Side-chain replacements in a minibinder against a bacterial HTH-type transcriptional regulator

Target sequence: MPQTSDSIEHRFIESMGRISRFWGFSKLMGQLYGLLYLTQEPMNLDLMAEGLGVSKGSISTNIRALERLGMVKKVWVKADRKDYYQAETNFMEIVTGILQEREKKEFDNALRTVSECLKEALSFEGSERTDFVKQRLENMQDFFNLIDQTVFSILALLQNQSKPEQ

Starting minibinder: SKKELKKEVEKLYKEAKKGYKQVAKMIEEAEEDDDDDDDGMIELLEQPKRLFAILIIALQLLLKKIDEEQ

Structure prediction before any mutation:
Amino acid sequence: MPQTSDSIEHRFIESMGRISRFWGFSKLMGQLYGLLYLTQEPMNLDLMAEGLGVSKGSISTNIRALERLGMVKKVWVKADRKDYYQAETNFMEIVTGILQEREKKEFDNALRTVSECLKEALSFEGSERTDFVKQRLENMQDFFNLIDQTVFSILALLQNQSKPEQ
Amino acid sequence: SKKELKKEVEKLYKEAKKGYKQVAKMIEEAEEDDDDDDDGMIELLEQPKRLFAILIIALQLLLKKIDEEQ
Repeated sequence: MPQTSDSIEHRFIESMGRISRFWGFSKLMGQLYGLLYLTQEPMNLDLMAEGLGVSKGSISTNIRALERLGMVKKVWVKADRKDYYQAETNFMEIVTGILQEREKKEFDNALRTVSECLKEALSFEGSERTDFVKQRLENMQDFFNLIDQTVFSILALLQNQSKPEQ
Repeated sequence: SKKELKKEVEKLYKEAKKGYKQVAKMIEEAEEDDDDDDDGMIELLEQPKRLFAILIIALQLLLKKIDEEQ
């Protein structure tokens, strides 16, 4: 479906772009998802580029990011070898994908940073200042490990609810 | 059972909210004690804060789904 000048569709797409930036995604990822969400028929890259007025290269990069997060899905269109995409509309699937593919990975990186800083601090000569830094890093690591345990429990629960019978 | 599932989800929801508030408080305290807002501590804490925010949303969606099935 080509993009019309309907003010509701325009406002939704622009709002999704702003929301996506708030969540740490690109503006174009949000706009692309918004376009697909309001389009009944699956779209190929050319149609998406036309709908948003951007290059096909930009679409290709952003649609692959959305697919990795589970926010869009590739669909089969008979007698057409082009890739077509449709928005994922099950919001639990979207949120779970974002958690697993991005947020947990980014948290794991933050935990690794804390652990690496602590390892460096352990190489310092003992002093009042270095003991203070070491203790603070140990406390932060302990806190992050507690977060990790809580997150693991929540993700396990969410995954069980996504595929209860497989 | 659905009663047991809802209870577990509510428990984890409360834990996630507590974690979010704790991290948000740590960020707030770091901002008050430092005139320089490019502190690496604040950046490091933003990761778990966003993680908890999204977990809270996921748990809210699950609670809504459970309530709709009753």

All structures and effects on binding described here came from computation rather than experiment.

The first variant, L12M, L45I, I54E and L61T, was a far poorer predicted binder than its parent, the starting design. It could not be placed reliably on the target. In the parent's second helix, Ile54 lay against target Trp23, Leu99 and Glu103, so a glutamate there may have brought like charges together. Threonine at 61 also offered less nonpolar surface to target Phe91 and Met92.

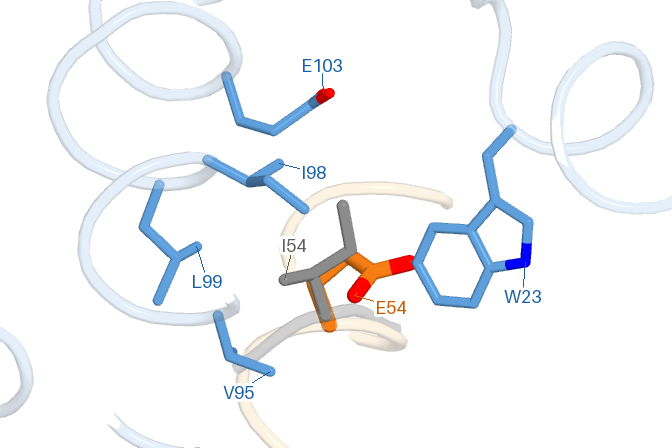
I54E laid onto the parent's pose near target Trp23, Leu99 and Glu103, with the old side chain gray, the new one orange and target residues blue. These views use one predicted model apiece and draw its polar contacts as dashes; only those that persist from model to model count as bonds in the text.

L5F, V9T, L12P and R50Q also gave a far poorer predicted binder, with no dependable docking. Proline at 12 may have disrupted the first helix where leucine had met target Ser153, Ile154 and Leu157. Neutral glutamine could not reproduce Arg50's salt bridges to target Glu103 and Glu106.

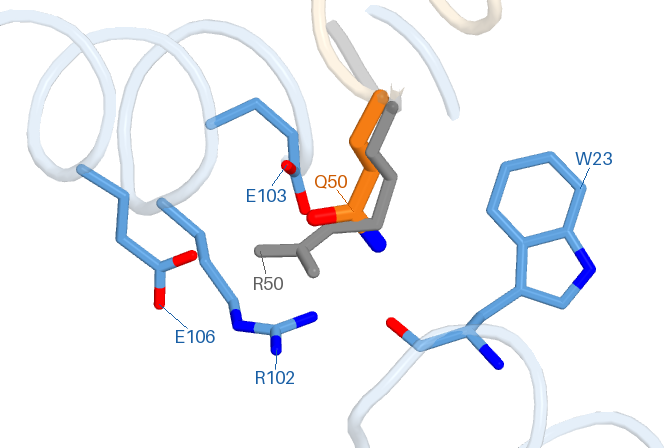
R50Q laid onto the parent's pose, with target Arg102, Glu103 and Glu106.

With V23K, L59E and L62F, predicted binding was far poorer and the complex uncertain. The binder's Val23 had touched target Phe143, and its Leu59 target Ile154. Both nonpolar contacts now involved a charged residue, which is costly to remove from water.

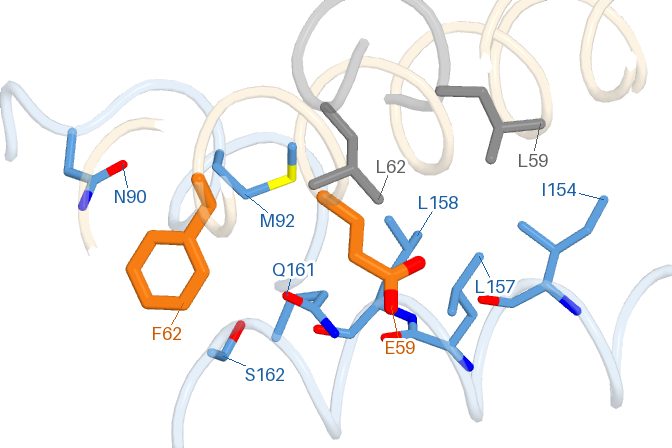
L62F and L59E laid onto the parent's pose, with target Ile154, Leu157 and Gln161.

Combining L5M, L51Y, F52H and A58R made a much poorer predicted binder, whose position was unresolved. Leu51 had sat among target Glu103, Phe107 and Val151, and Ala58 against target Leu158; tyrosine and arginine may have crowded these sites. Histidine was also a more polar partner than Phe52 for target Ile147.

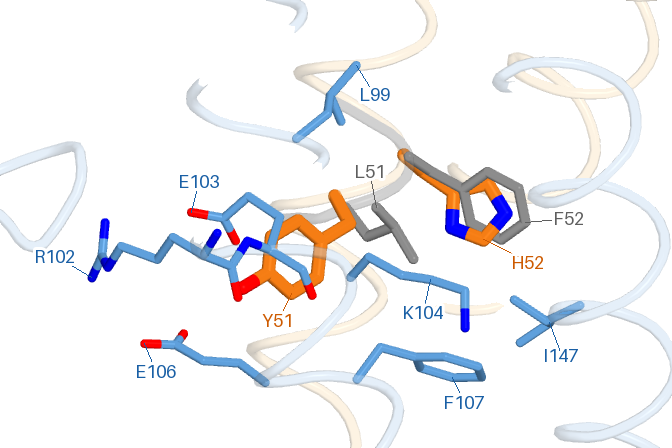
L51Y and F52H laid onto the parent's pose, with target Glu103, Phe107 and Ile147.

The variant R50M, L51M and F52Q was a far poorer predicted binder too. No trustworthy arrangement emerged, but methionine at 50 lacked the charge to pair with the target's glutamates, and glutamine at 52 removed the ring beside target Ile147. Either loss could have mattered.

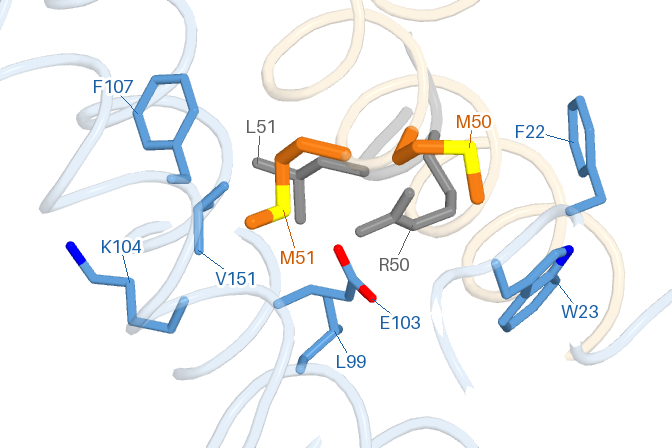
L51M and R50M, with target Glu103, Phe107 and Val151.

L44K, I57M and L62A yielded a much poorer predicted binder that found no well-defined position. Leu44 had covered target Ala110, Thr113, Val114 and Phe144, a largely nonpolar patch probably ill suited to lysine. Further along the helix, alanine was likely too short to match Leu62's reach to target Leu157 and Gln161.

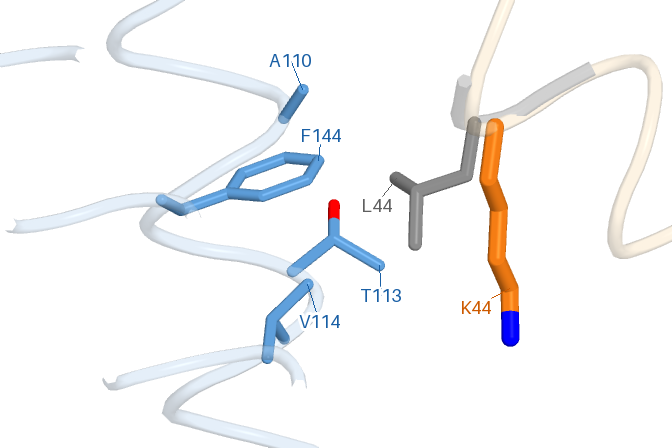
L44K laid onto the parent's pose, with target Ala110, Thr113, Val114 and Phe144.

Predicted binding was far poorer with M26D, R50V and L55F, and the docking was unreliable. Aspartate put a charge where Met26 had met target Met140 and Phe143, while valine removed the salt-bridging arginine. Phenylalanine may have fitted badly into Leu55's place among target Leu99, Val151 and Ile154.

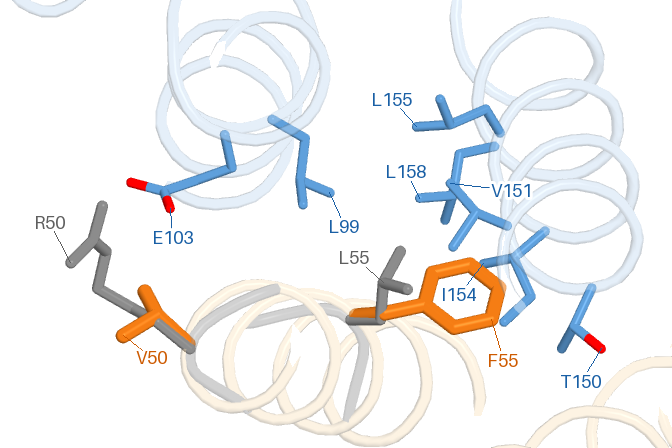
L55F and R50V laid onto the parent's pose, with target Leu99, Glu103, Val151 and Ile154.

L12V, L45R, P48M and L55V produced a far poorer predicted binder with an uncertain placement. Leu45 had rested on target Met140 and Phe144, and Pro48 on target Phe107, Phe144 and Ile147. A charged arginine and a flexible methionine plausibly suited this aromatic surface less well. The valines were also shorter than the leucines they replaced, and less favorable in helices.

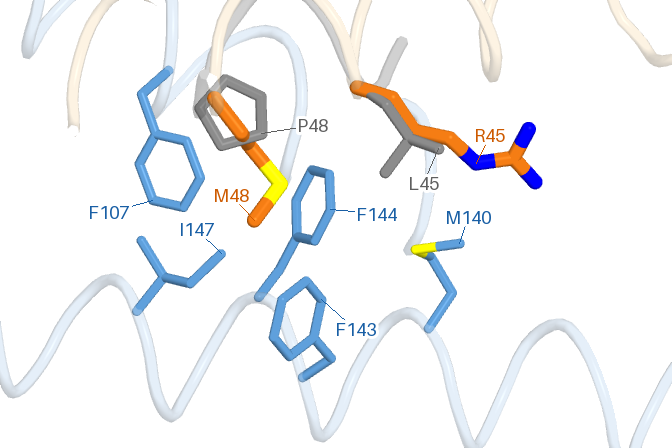
P48M and L45R laid onto the parent's pose, with target Phe107, Met140, Phe144 and Ile147.

For L12Y, L44P and L55A, the result was a far poorer predicted binder, again without a credible complex. Tyrosine added bulk beside target Ile154 and Leu157, and proline removed the leucine against target Val114. Alanine at 55 may have left a gap near target Leu99 and Val151.

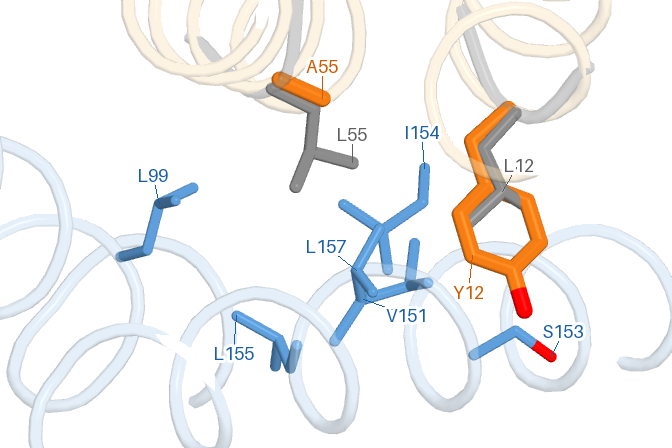
L12Y and L55A laid onto the parent's pose, with target Leu99, Val151, Ile154 and Leu157.

D33E, Q47P and L61I gave a better predicted binder, which became the parent. Gln47 had touched target Ala110; proline kept that contact and added target Glu106, perhaps by shaping the backbone next to Pro48. Ile61 held target Met92 but lost Phe91, and position 33 made no lasting contact before or after. Elsewhere, the binder's Glu8 reached target Leu157 and its Ile54 reached target Val95. The gain could not be assigned to any one replacement.

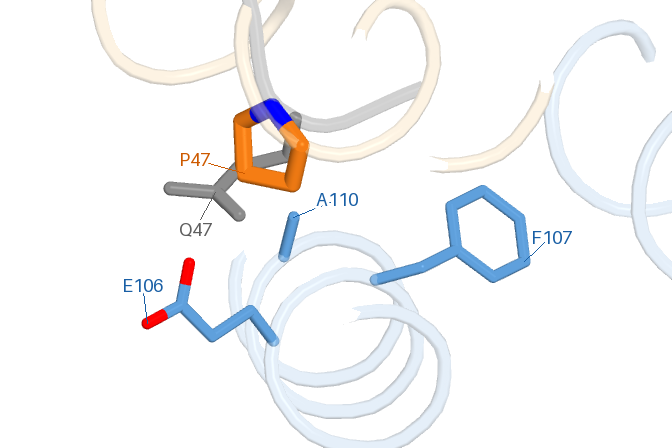
Q47P, with target Glu106, Phe107 and Ala110.

Against this new parent, E15M, Q22K and L51V made a poorer predicted binder. Position 15 still only grazed target Thr150, and position 22 still met target Phe143. The shorter Val51 kept target Glu103 and Phe107 but lost Val151, suggesting that leucine's reach mattered. The binder's Pro47 gained target Phe107, while its Glu8 and Leu12 lost target Leu157 and Ser153, respectively.

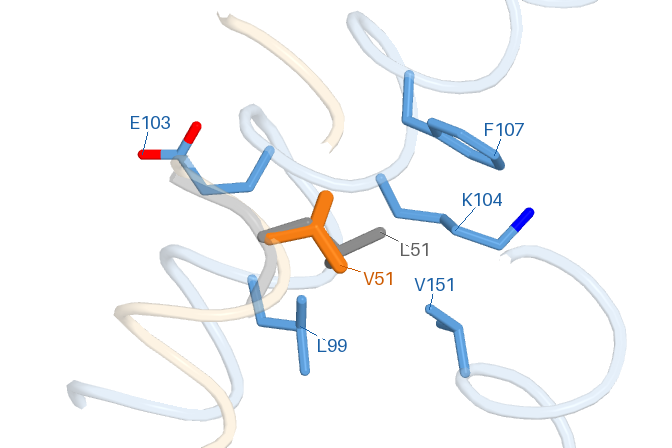
L51V, with target Glu103, Phe107 and Val151.

The variant L12M, M41I, L51F and I54F was also a poorer predicted binder. Met12 preserved leucine's contacts, and Phe51 added target Leu99, Lys104 and Leu155. Phe54 picked up target Trp23 and Ile98 while losing Val95. These wider contacts did not explain the decline. The rings may have fitted awkwardly, or Ile41's loss of the contact with target Met140 may have outweighed them.

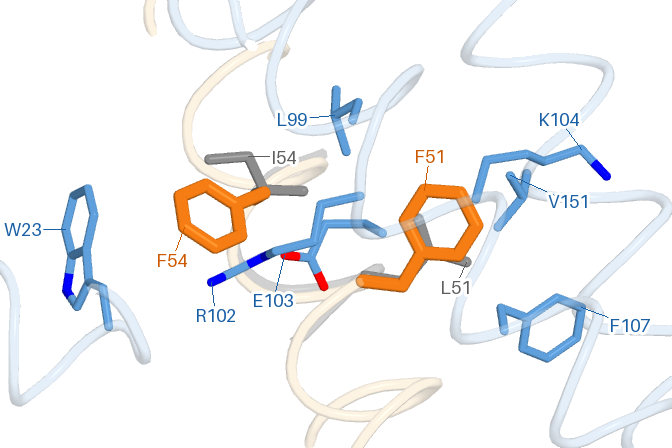
L51F and I54F, with target Trp23, Leu99, Lys104 and Phe107.

E15R, Q22N and P48E left a far poorer predicted binder that could not be positioned with any certainty. Glutamate replaced the compact nonpolar ring of Pro48 against target Phe107 and Phe144, a plausible source of the loss. The charge reversal near target Thr150 and the shorter amide by target Phe143 could also have contributed.

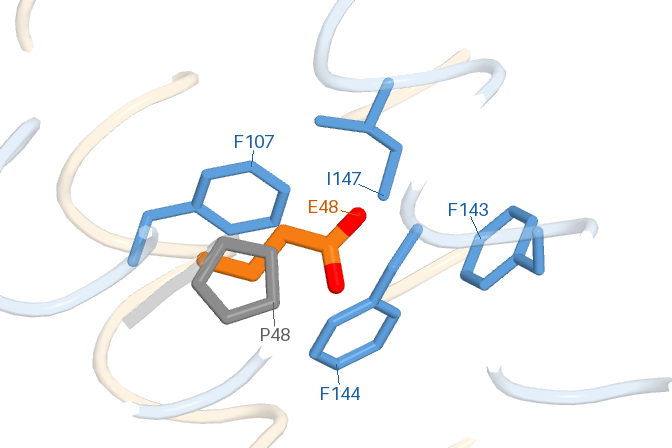
P48E laid onto the parent's pose, with target Phe107, Phe144 and Ile147.

A far poorer predicted binder followed from E8M, L51E, L59W and K65R, with no settled binding mode. Glutamate at 51 would have faced target Glu103 and the nonpolar Phe107 and Val151, risking both repulsion and a buried charge. Tryptophan was much bulkier than Leu59 beside target Ile154.

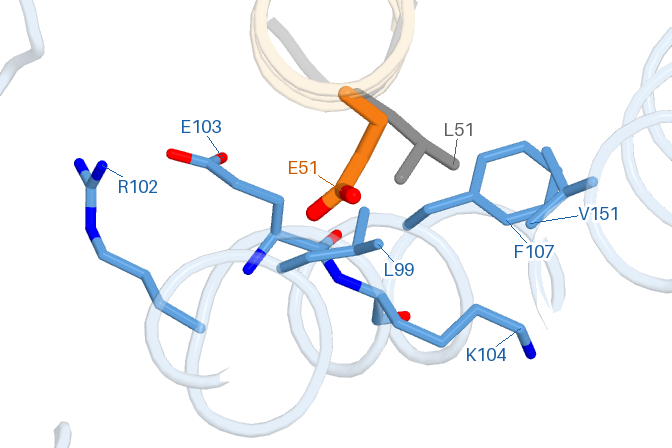
L51E laid onto the parent's pose, with target Glu103, Phe107 and Val151.

With L45Y, R50Y and L59M, the design was a much poorer predicted binder and its docking was doubtful. Tyrosine at 50 could not form salt bridges with target Glu103 and Glu106. The other replacements changed the shape of leucines that had met target Met140, Phe144 and Ile154.

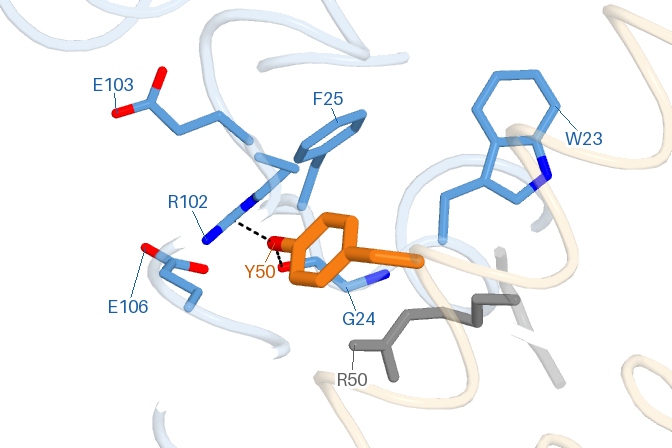
R50Y, with target Arg102, Glu103 and Glu106.

Q22K, D37L, M41E and I54T made a better predicted binder and were kept. Glu41 preserved methionine's contact with target Met140 and added a salt bridge to target Arg136, a plausible source of the gain. The smaller Thr54 lost target Val95 but stayed against Leu99 and Glu103, a mixed surface that may suit a small, uncharged polar residue. Lys22 still touched target Phe143, and loop position 37 remained without a lasting contact. The binder's Leu12 lost target Ser153.

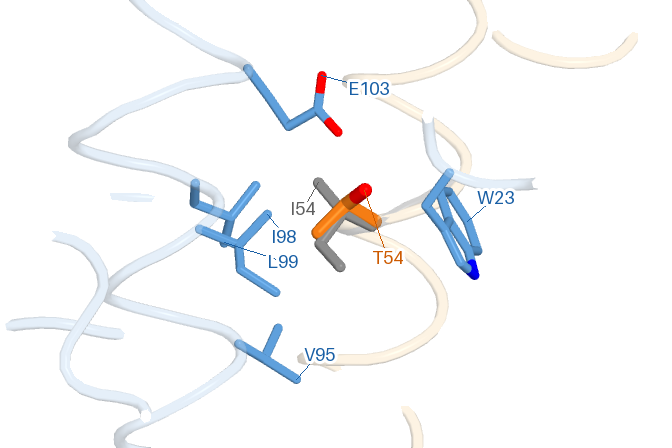
I54T, with target Val95, Leu99 and Glu103.

This variant was the best overall, carrying Q22K, D33E, D37L, M41E, Q47P, I54T and L61I. It was a far better predicted binder than the starting design, with a confidently modelled interface.

Final minibinder: SKKELKKEVEKLYKEAKKGYKKVAKMIEEAEEEDDDLDDGEIELLEPPKRLFATLIIALQILLKKIDEEQ

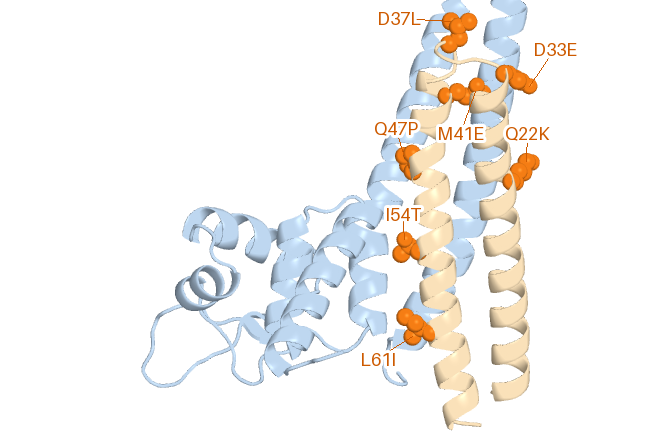
The final complex, with the target pale blue, the binder pale orange and side chains that differ from the start as orange spheres.

Because replacements always came in groups, no single position's preference was proven. The predictions favored a nonpolar face on the binder's second helix: Leu44 against target Ala110 and Val114, Leu45 and Pro48 against target Phe144, Leu51 and Leu55 around target Val151, Phe52 on target Ile147, and Leu59 on target Ile154. From the first helix, Leu12 met target Ile154 and Leu157, while Val23 and Met26 covered target Phe143.

The predictions also favored complementary charges, with Arg50 facing target Glu103 and Glu106, despite nearby Arg102, and Glu41 facing target Arg136. Proline at 47, threonine at 54 and isoleucine at 61 belonged to the improved designs. The changes to avoid, on these predictions, were removing Arg50, placing charges on the nonpolar face, putting glutamate at 51 or 54 beside target Glu103, and enlarging or shrinking Leu51 and Leu55.